Interviewer: Which surface of the target does this nanobody cover?

Designer: A mostly helical face of Regulator of G-protein signaling 1-like, from octopus, where acidic side chains lie among hydrophobic and basic ones. All structures and effects here come from comparing computed models of the interface, not from measurement.

Interviewer: Numbering runs sequentially along each chain, without an antibody scheme.

The target is: MANPKSWGQSFEFLIRSEDGVKLFKQYLKSQFCDENLDFWLAVENFRDNVDDDELAKQAGIIVKTYVSKKATRAVNLKAPNRERTVKAVEANAHRNVFDDAQKEIYDFMQRDPYVRFLKSEQYANACA

The starting binder is: QVQLVESGGGLVQPGGSLRLSCAASGFTLNGGRVGWYRQAPGKQRELVARFVLRRYTKYADSVKGRFTISGDNAKNTVYLQMNSLKPEDTAVYYCNALERSYSRGFESDDYWGQGTQVTVSS

This is the structural model for those sequences.
């Protein structure tokens, strides 16, 4: 059962809720900026579900989609972490290769779009 | 205190069906990684099915098309629907959950239930 008011208590409550993530993604999509959330979700799947023999391929897809300078849906990752992540994937695409990038994006979302989401009509309507 | 409790195991004939349940207390299952593993006598424990964030699923090749993982957020429970059961599905089935704390430096804890026996025999 969804508890929308709890999502306002912390970003962790929002991101740990299936319904919370669905609503947050709807909000981000309406603002044309859902790539950070999509990246975060993709890394969770990469860490937990991708087989060892698929790690290099799937990491490459994530880099091309979200992380490299030429990414099609580039996320709000600062240059040092972006460069370090790309190099780490090229060297050895291990299961935790995106952990630092994922953390930076989590912190970005918590500080910026999450705060705006809490002021949104979408969130207000969920709490009504 | 975190606790995982499996139920729903039993004896079934080949071709039959069972539904396993994994009920959690002390944390929310839909916010992390939850999975079913099995261990047959003399074999290593193997993944059967896994949810990540209730969005991503993975199935062992040997169960694809026959087993379905699902959940009920209101009951904080994850299920494994097992259809078209075969003798090689005989094993102890374990629920596993990984709880992550993203606000506390992304720490994680790995929890296991005690298991439920599934026996497929004529």
């Amino acid at each position: 059962m969804a508890n929308p008011k709890s999502w306002g208590q912390s970003f962790e409550f929002l991101i740990r809720s299936e319904d919370g993530v669905k609503l947050f993604k709807q909000y981000l999509k309406s603002q044309f900026c859902d790539e950070n959330l999509d990246f975060w979700l993709a890394v969770e799947n990469f860490r937990d579900n991708v087989d060892d023999d698929e790690l290099a391929k799937q990491a490459g897809i994530i880099v091309k989609t979200y992380v490299s300078k030429k990414a099609t849906r580039a996320v709000n990752l600062k240059a040092p972490n972006r460069e370090r992540t790309v190099k780490a994937v090229e060297a050895n695409a291990h299961r935790n290769v995106f952990d630092d990038a994922q953390k930076e994006i989590y912190d970005f979302m918590q500080r910026d779009p999450y705060v705006r989401f809490l002021k949104s009509e979408q969130y207000a309507n969920a709490c009504a | 205190q975190v606790q995982l409790v499996e139920s729903g195991g039993g004896l079934v004939q080949p071709g039959g069906s069972l539904r396993l349940s994994c009920a959690a207390s002390g944390f929310t299952l839909n916010g992390g990684r939850v999975g079913w593993y099995r261990q047959a006598p003399g074999k290593q424990r193997e993944l059967v099915a896994r949810f990540v964030l209730r969005r991503y699923t993975k199935y062992a090749d040997s169960v694809k098309g026959r087993f379905t993982i699902s959940g009920d957020n209101a009951k904080n429970t994850v299920y494994l629907q097992m259809n078209s059961l075969k003798p090689e599905d005989t094993a102890v089935y374990y629920c596993n959950a990984l709880e992550r704390s993203y606000s506390r430096g992304f720490e994680s804890d790995d929890y296991w239930g005690q298991g439920t026996q599934v026996t497929v025999s004529s």

What does E99D do in the binder's CDR3?

Designer: Predicted affinity is essentially unchanged, and the starting design stays. Binder E99 rests against target R16 and forms a salt bridge with it. The shorter aspartate keeps only the bridge, so the extra packing seems to matter little.

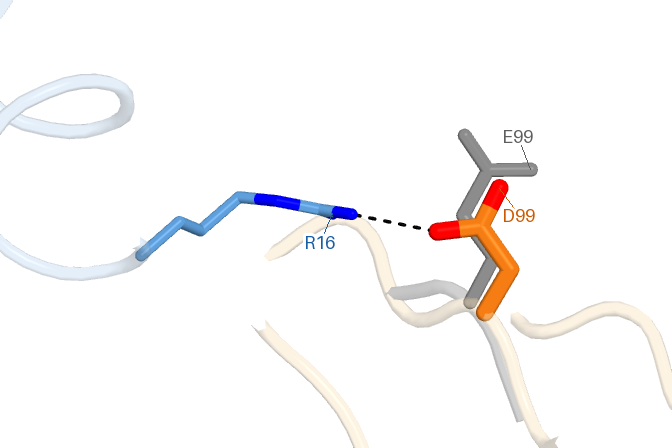
E99D beside target R16, with the old side chain gray, the new one orange and the target blue. Each close-up shows one of several predicted models, with close polar atoms joined by dashes; some don't hold up in repeat predictions, and the text doesn't count them.

Interviewer: What about R33K+R50S+F106V?

Designer: Predicted affinity falls sharply. Binder R33 forms a salt bridge with target D48, binder R50 hydrogen-bonds to target D48 and N49, and binder F106 lies against target K103. The mutant cannot be placed reliably, and any of the three substitutions could be responsible.

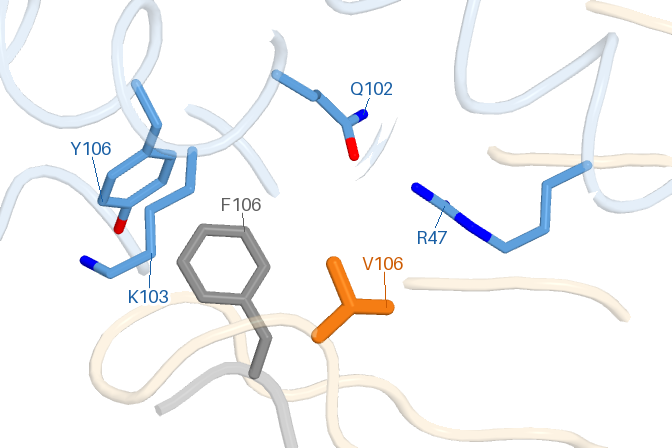
F106V with target R47, Q102, K103 and Y106.

Interviewer: And Y102D+S103A, in CDR3?

Designer: This mutant is expected to be a weaker binder. Binder Y102 touches target I15, W40, E44 and Y106, while binder S103 hydrogen-bonds to target E12. The new arrangement is uncertain, but aspartate may be unwelcome near the target's glutamates, and alanine has no hydroxyl to offer.

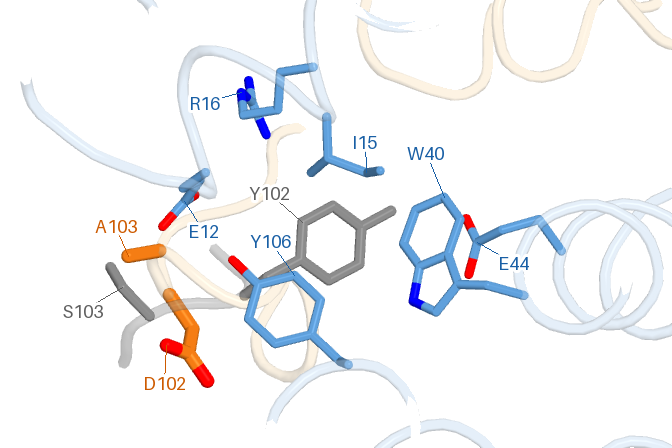
Y102D+S103A laid onto the earlier design's pose, with target E12, W40, E44 and Y106.

Interviewer: How does N30G+E99P+S101R fare?

Designer: It is predicted to bind much more weakly. Binder N30, in CDR1, and S101, in CDR3, only graze the target around R16, the salt-bridge partner of binder E99. With no dependable model of the mutant complex, the contacts cannot single out a cause.

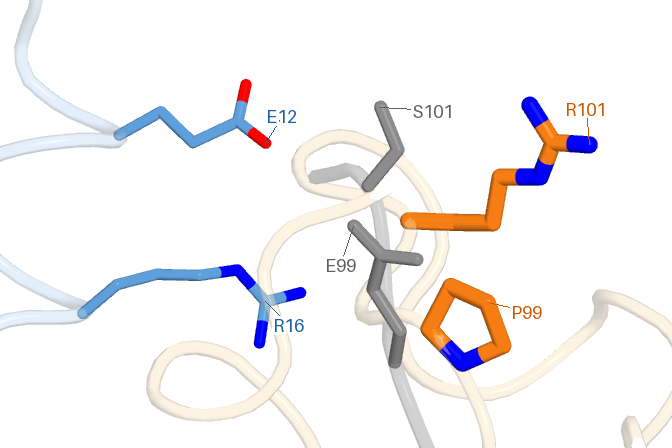
E99P+S101R with target E12 and R16.

Interviewer: What happens with V52K, in CDR2?

Designer: Predicted affinity decreases steeply, so the starting design is still the best design so far. Binder V52 sits against target E44 and D48. Lysine might seem to suit those acids, yet no convincing bound arrangement emerges. Perhaps the site lacks room for a long side chain.

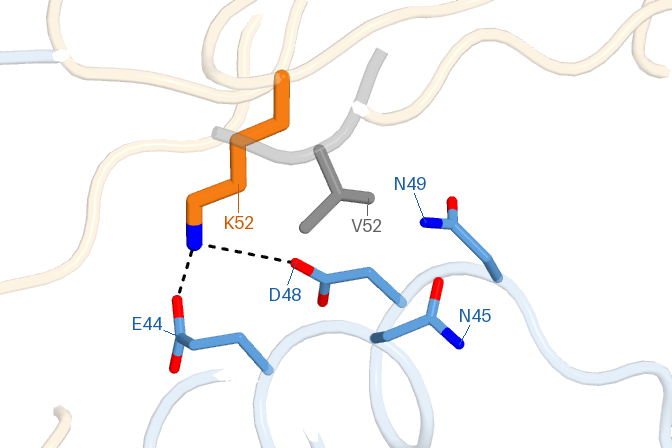
V52K with target E44, N45, D48 and N49.

Interviewer: And R55L+F106Y?

Designer: Predicted affinity rises, and both substitutions carry forward. In CDR2, leucine keeps the arginine's contact with target L41, a natural hydrophobic partner. In CDR3, tyrosine keeps the contact with target K103 and adds a hydrogen bond to target W40. Either change could supply the gain.

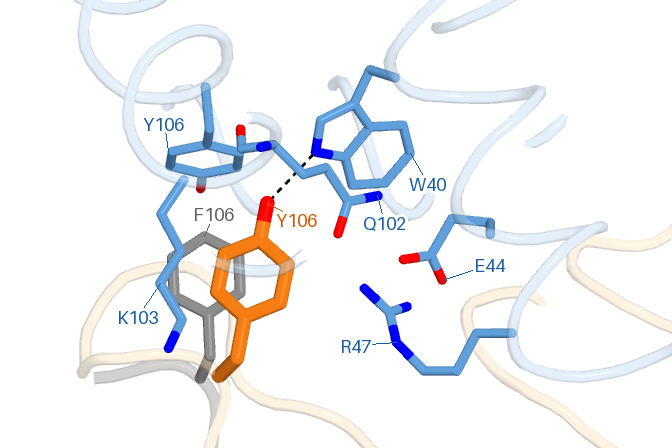
F106Y with target W40, E44, R47 and K103.

Interviewer: What does Y106E do at that same binder position?

Designer: The mutant is predicted to bind more weakly, so tyrosine stays. Glutamate loses the contacts with target W40 and K103 and finds no lasting replacement, while binder V52 loses touch with target D48. An aromatic ring appears to serve this spot better than a negative charge.

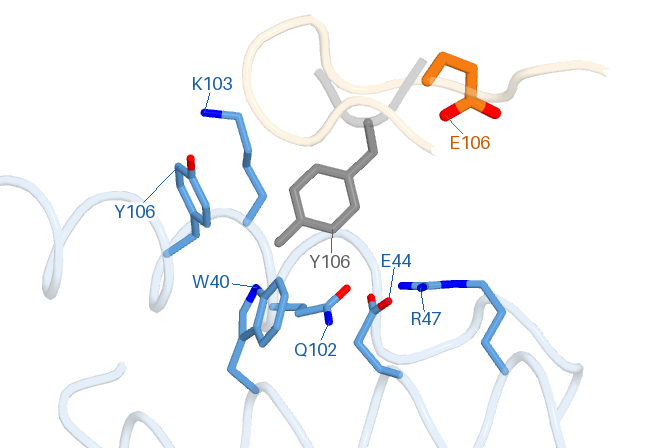
Y106E with target W40, E44, R47 and K103.

Interviewer: How about G31T+R100Y?

Designer: Predicted affinity falls a long way. Binder R100, in CDR3, forms salt bridges with target E44 and D48, despite the like charge of target R47 nearby. Tyrosine cannot replace those bridges, and threonine may crowd CDR1 where binder G31 brushes target R16. Both are inferences, since the mutant's placement is unresolved.

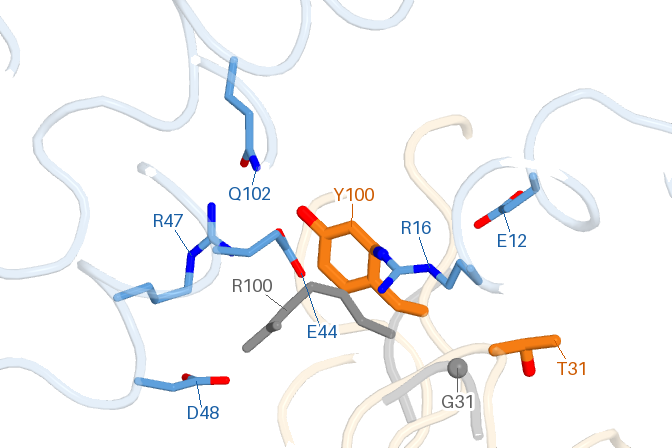
G31T+R100Y with target R16, E44, R47 and D48.

Interviewer: What comes of K58R, in CDR2?

Designer: Predicted affinity decreases. Arginine keeps the hydrogen bond to the backbone of target N49, but loses the lysine's packing there and its salt bridge to target D51. The charge is the same, so side-chain shape probably makes the difference.

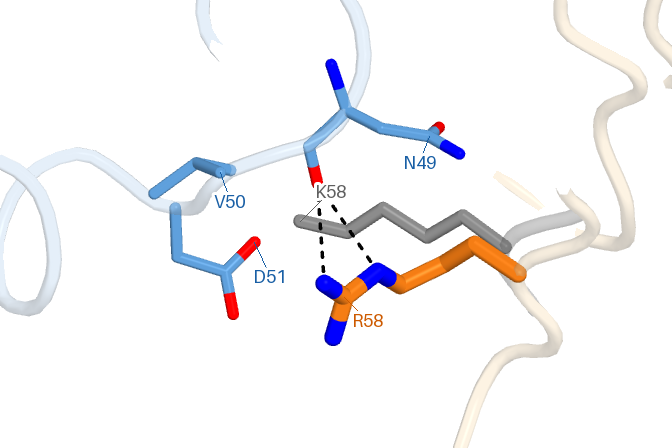
K58R with target N49, V50 and D51.

Interviewer: And G31T+R33F+R50N?

Designer: This is expected to be a far weaker binder. It removes both binder arginines that engage target D48 and N49 from CDR1 and CDR2, and no trustworthy complex results. Both mutants replacing this pair fare badly, which suggests it matters, but each carries another substitution, here at the glycine beside target R16.

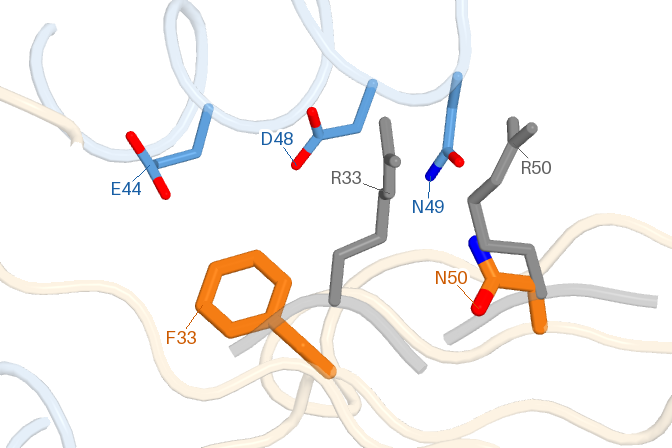
R33F+R50N with target E44, D48 and N49.

Interviewer: What about N30G+Y56F+Y102V?

Designer: Predicted affinity increases, making this the best design so far. Binder G30 only skims the target, as asparagine does. Binder F56 keeps the tyrosine's contacts with target L41 and N45, so that hydroxyl looks dispensable. Binder V102 retains the backbone hydrogen bond to target E12, gives up target R16, W40 and E44, and nestles against target E12, K103 and Y106.

Elsewhere, binder G31 gains a backbone hydrogen bond to target R16, and binder V52 and R100 gain packing. However, the salt bridges from binder R33, E99 and R100 to target D48, R16 and E44, respectively, disappear. No single substitution can take credit for this trade.

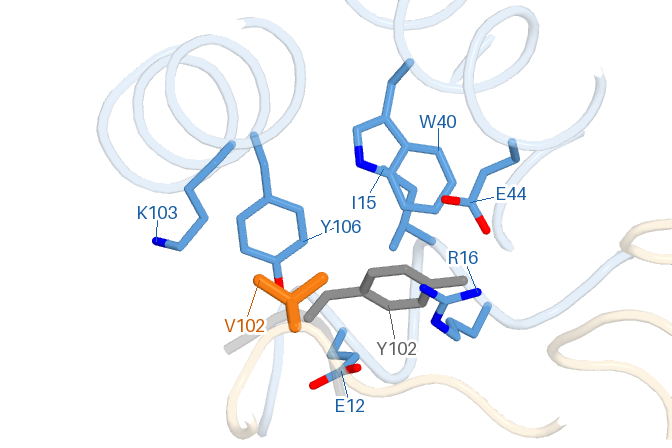
Y102V with target E12, W40, E44, K103 and Y106.

Interviewer: How does L98F fare, in CDR3?

Designer: It is predicted to bind more weakly. Binder L98 is at the fringe of target D48, and phenylalanine makes no stable contact. Binder R33 regains its salt bridge, but binder V52 and Y106 lose packing against target N49 and Q102, respectively. The larger ring may disturb its neighbours.

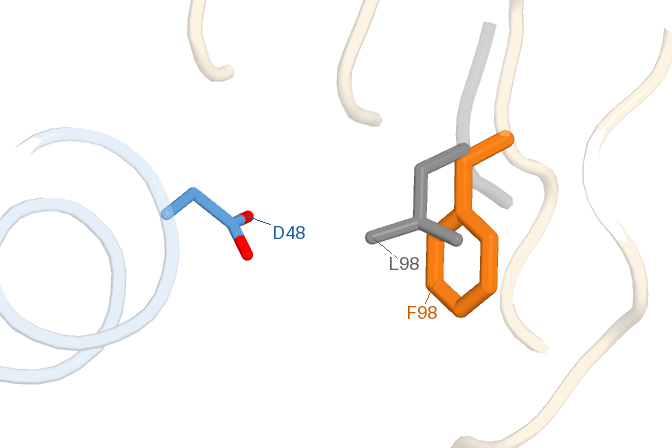
L98F with target D48.

Interviewer: And F56L+K58R+Y106K?

Designer: Predicted affinity falls heavily. The binder gives up one ring against target L41 and N45, another against target R47, Q102 and K103, and the lysine paired with target D51. The new contacts are uncertain. K58R is unfavorable alone in an earlier design, but its share here is unknown.

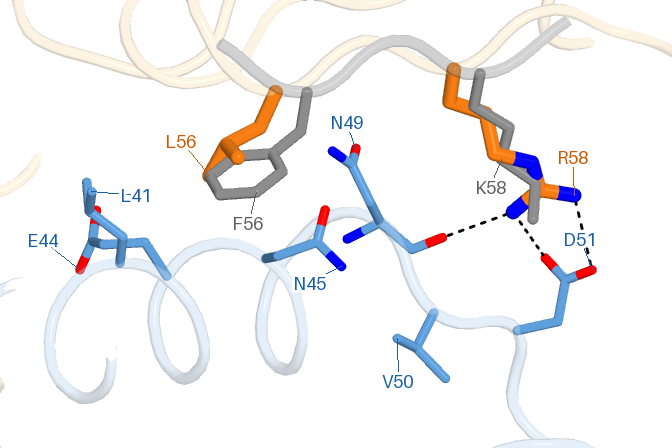
F56L+K58R with target L41, N45, N49 and D51.

Interviewer: What does L53S+L55V+S103T do?

Designer: The mutant is expected to be a much weaker binder. In CDR2, serine hardly reaches target E44, which binder L53 lies against, and valine loses the hold of binder L55 on target L41. In CDR3, T103 picks up target Y106, while binder S101 loses its hydrogen bond to target E12 and binder V102 leaves target K103. Shortening the leucines plausibly costs more than the new contacts repay, though threonine may contribute.

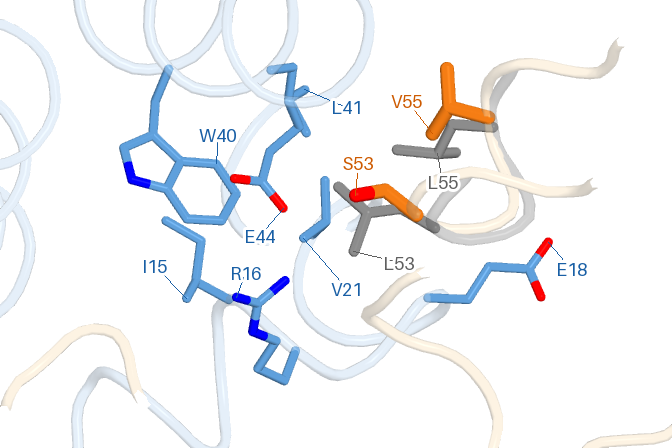
L53S+L55V with target E18, V21, L41 and E44.

Interviewer: What about E99P on its own?

Designer: Predicted affinity rises, and proline is kept. In this background, neither residue at binder position 99 holds on to the target. With proline, binder Y106 gains hydrogen bonds to target R16 and E44, and binder R33 gains one to the backbone of target D48, although binder V52, L55 and R100 lose some packing. Proline may favor a useful CDR3 shape.

N30G and E99P are now both present, so the poor result of N30G+E99P+S101R may reflect S101R or the different background.

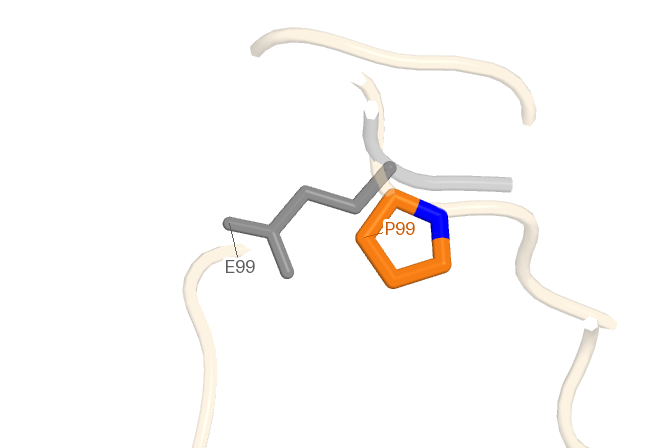
E99P, with no target residue close enough to be drawn.

Interviewer: And F56A+V102S?

Designer: Predicted affinity decreases greatly. Alanine removes the ring covering target L41 and N45, and serine replaces the valine against target E12 and Y106. Lost hydrophobic surface is a reasonable guess, but the mutant has no reliable placement to confirm it.

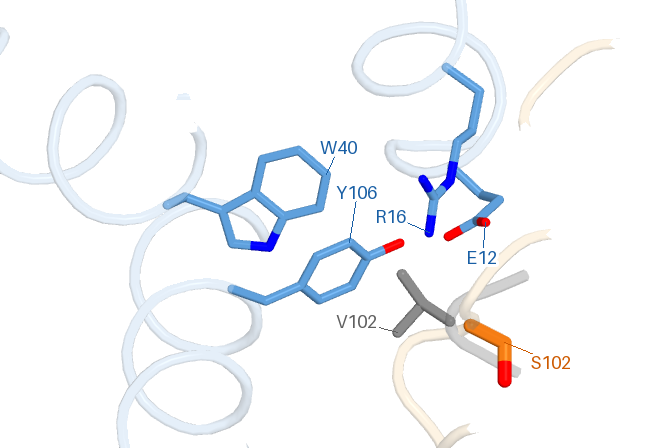
V102S with target E12, R16, W40 and Y106.

Interviewer: Which design is best overall?

Designer: The one carrying N30G+R55L+Y56F+E99P+Y102V+F106Y. It is predicted to bind far more tightly than the start, with a confidently modelled interface.

Its sequence is: QVQLVESGGGLVQPGGSLRLSCAASGFTLGGGRVGWYRQAPGKQRELVARFVLRLFTKYADSVKGRFTISGDNAKNTVYLQMNSLKPEDTAVYYCNALPRSVSRGYESDDYWGQGTQVTVSS

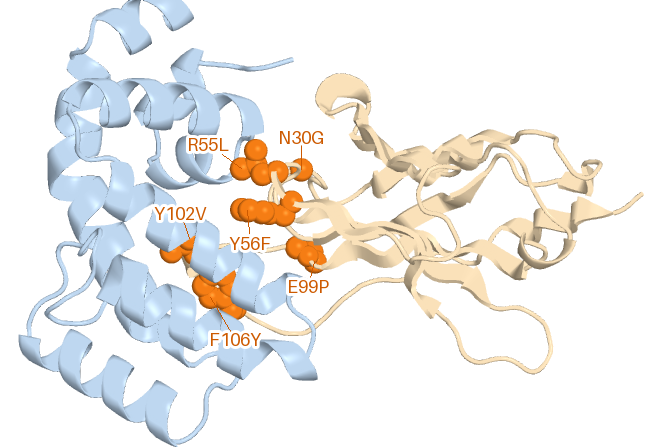
The final complex, with the target pale blue, the binder pale orange and the substituted side chains as orange spheres.

Interviewer: What does this target want from a binder?

Designer: The predictions favor basic side chains around target D48, N49 and D51: arginines at binder positions 33, 50 and 100, and specifically lysine at 58. Beside them, they favor a hydrophobic CDR2, with compact V52, leucines at 53 and 55, and a ring at 56 over target L41 and N45. In the final model, binder L53 meets target E44, and binder L55 meets target E18 and V21.

In CDR3, they favor proline at 99, valine at 102 with its backbone bonded to target E12, and tyrosine at 106, hydrogen-bonding to target R16, E44 and Q102. The case for the arginines, the CDR2 leucines, F56 and V102 rests on combined substitutions, so it is less certain.

They argue against lysine at binder position 52, phenylalanine at 98, glutamate at 106, and trimming the hydrophobic contacts down to alanine or serine. On this acidic surface, a positive charge appears to help only where its side chain also fits.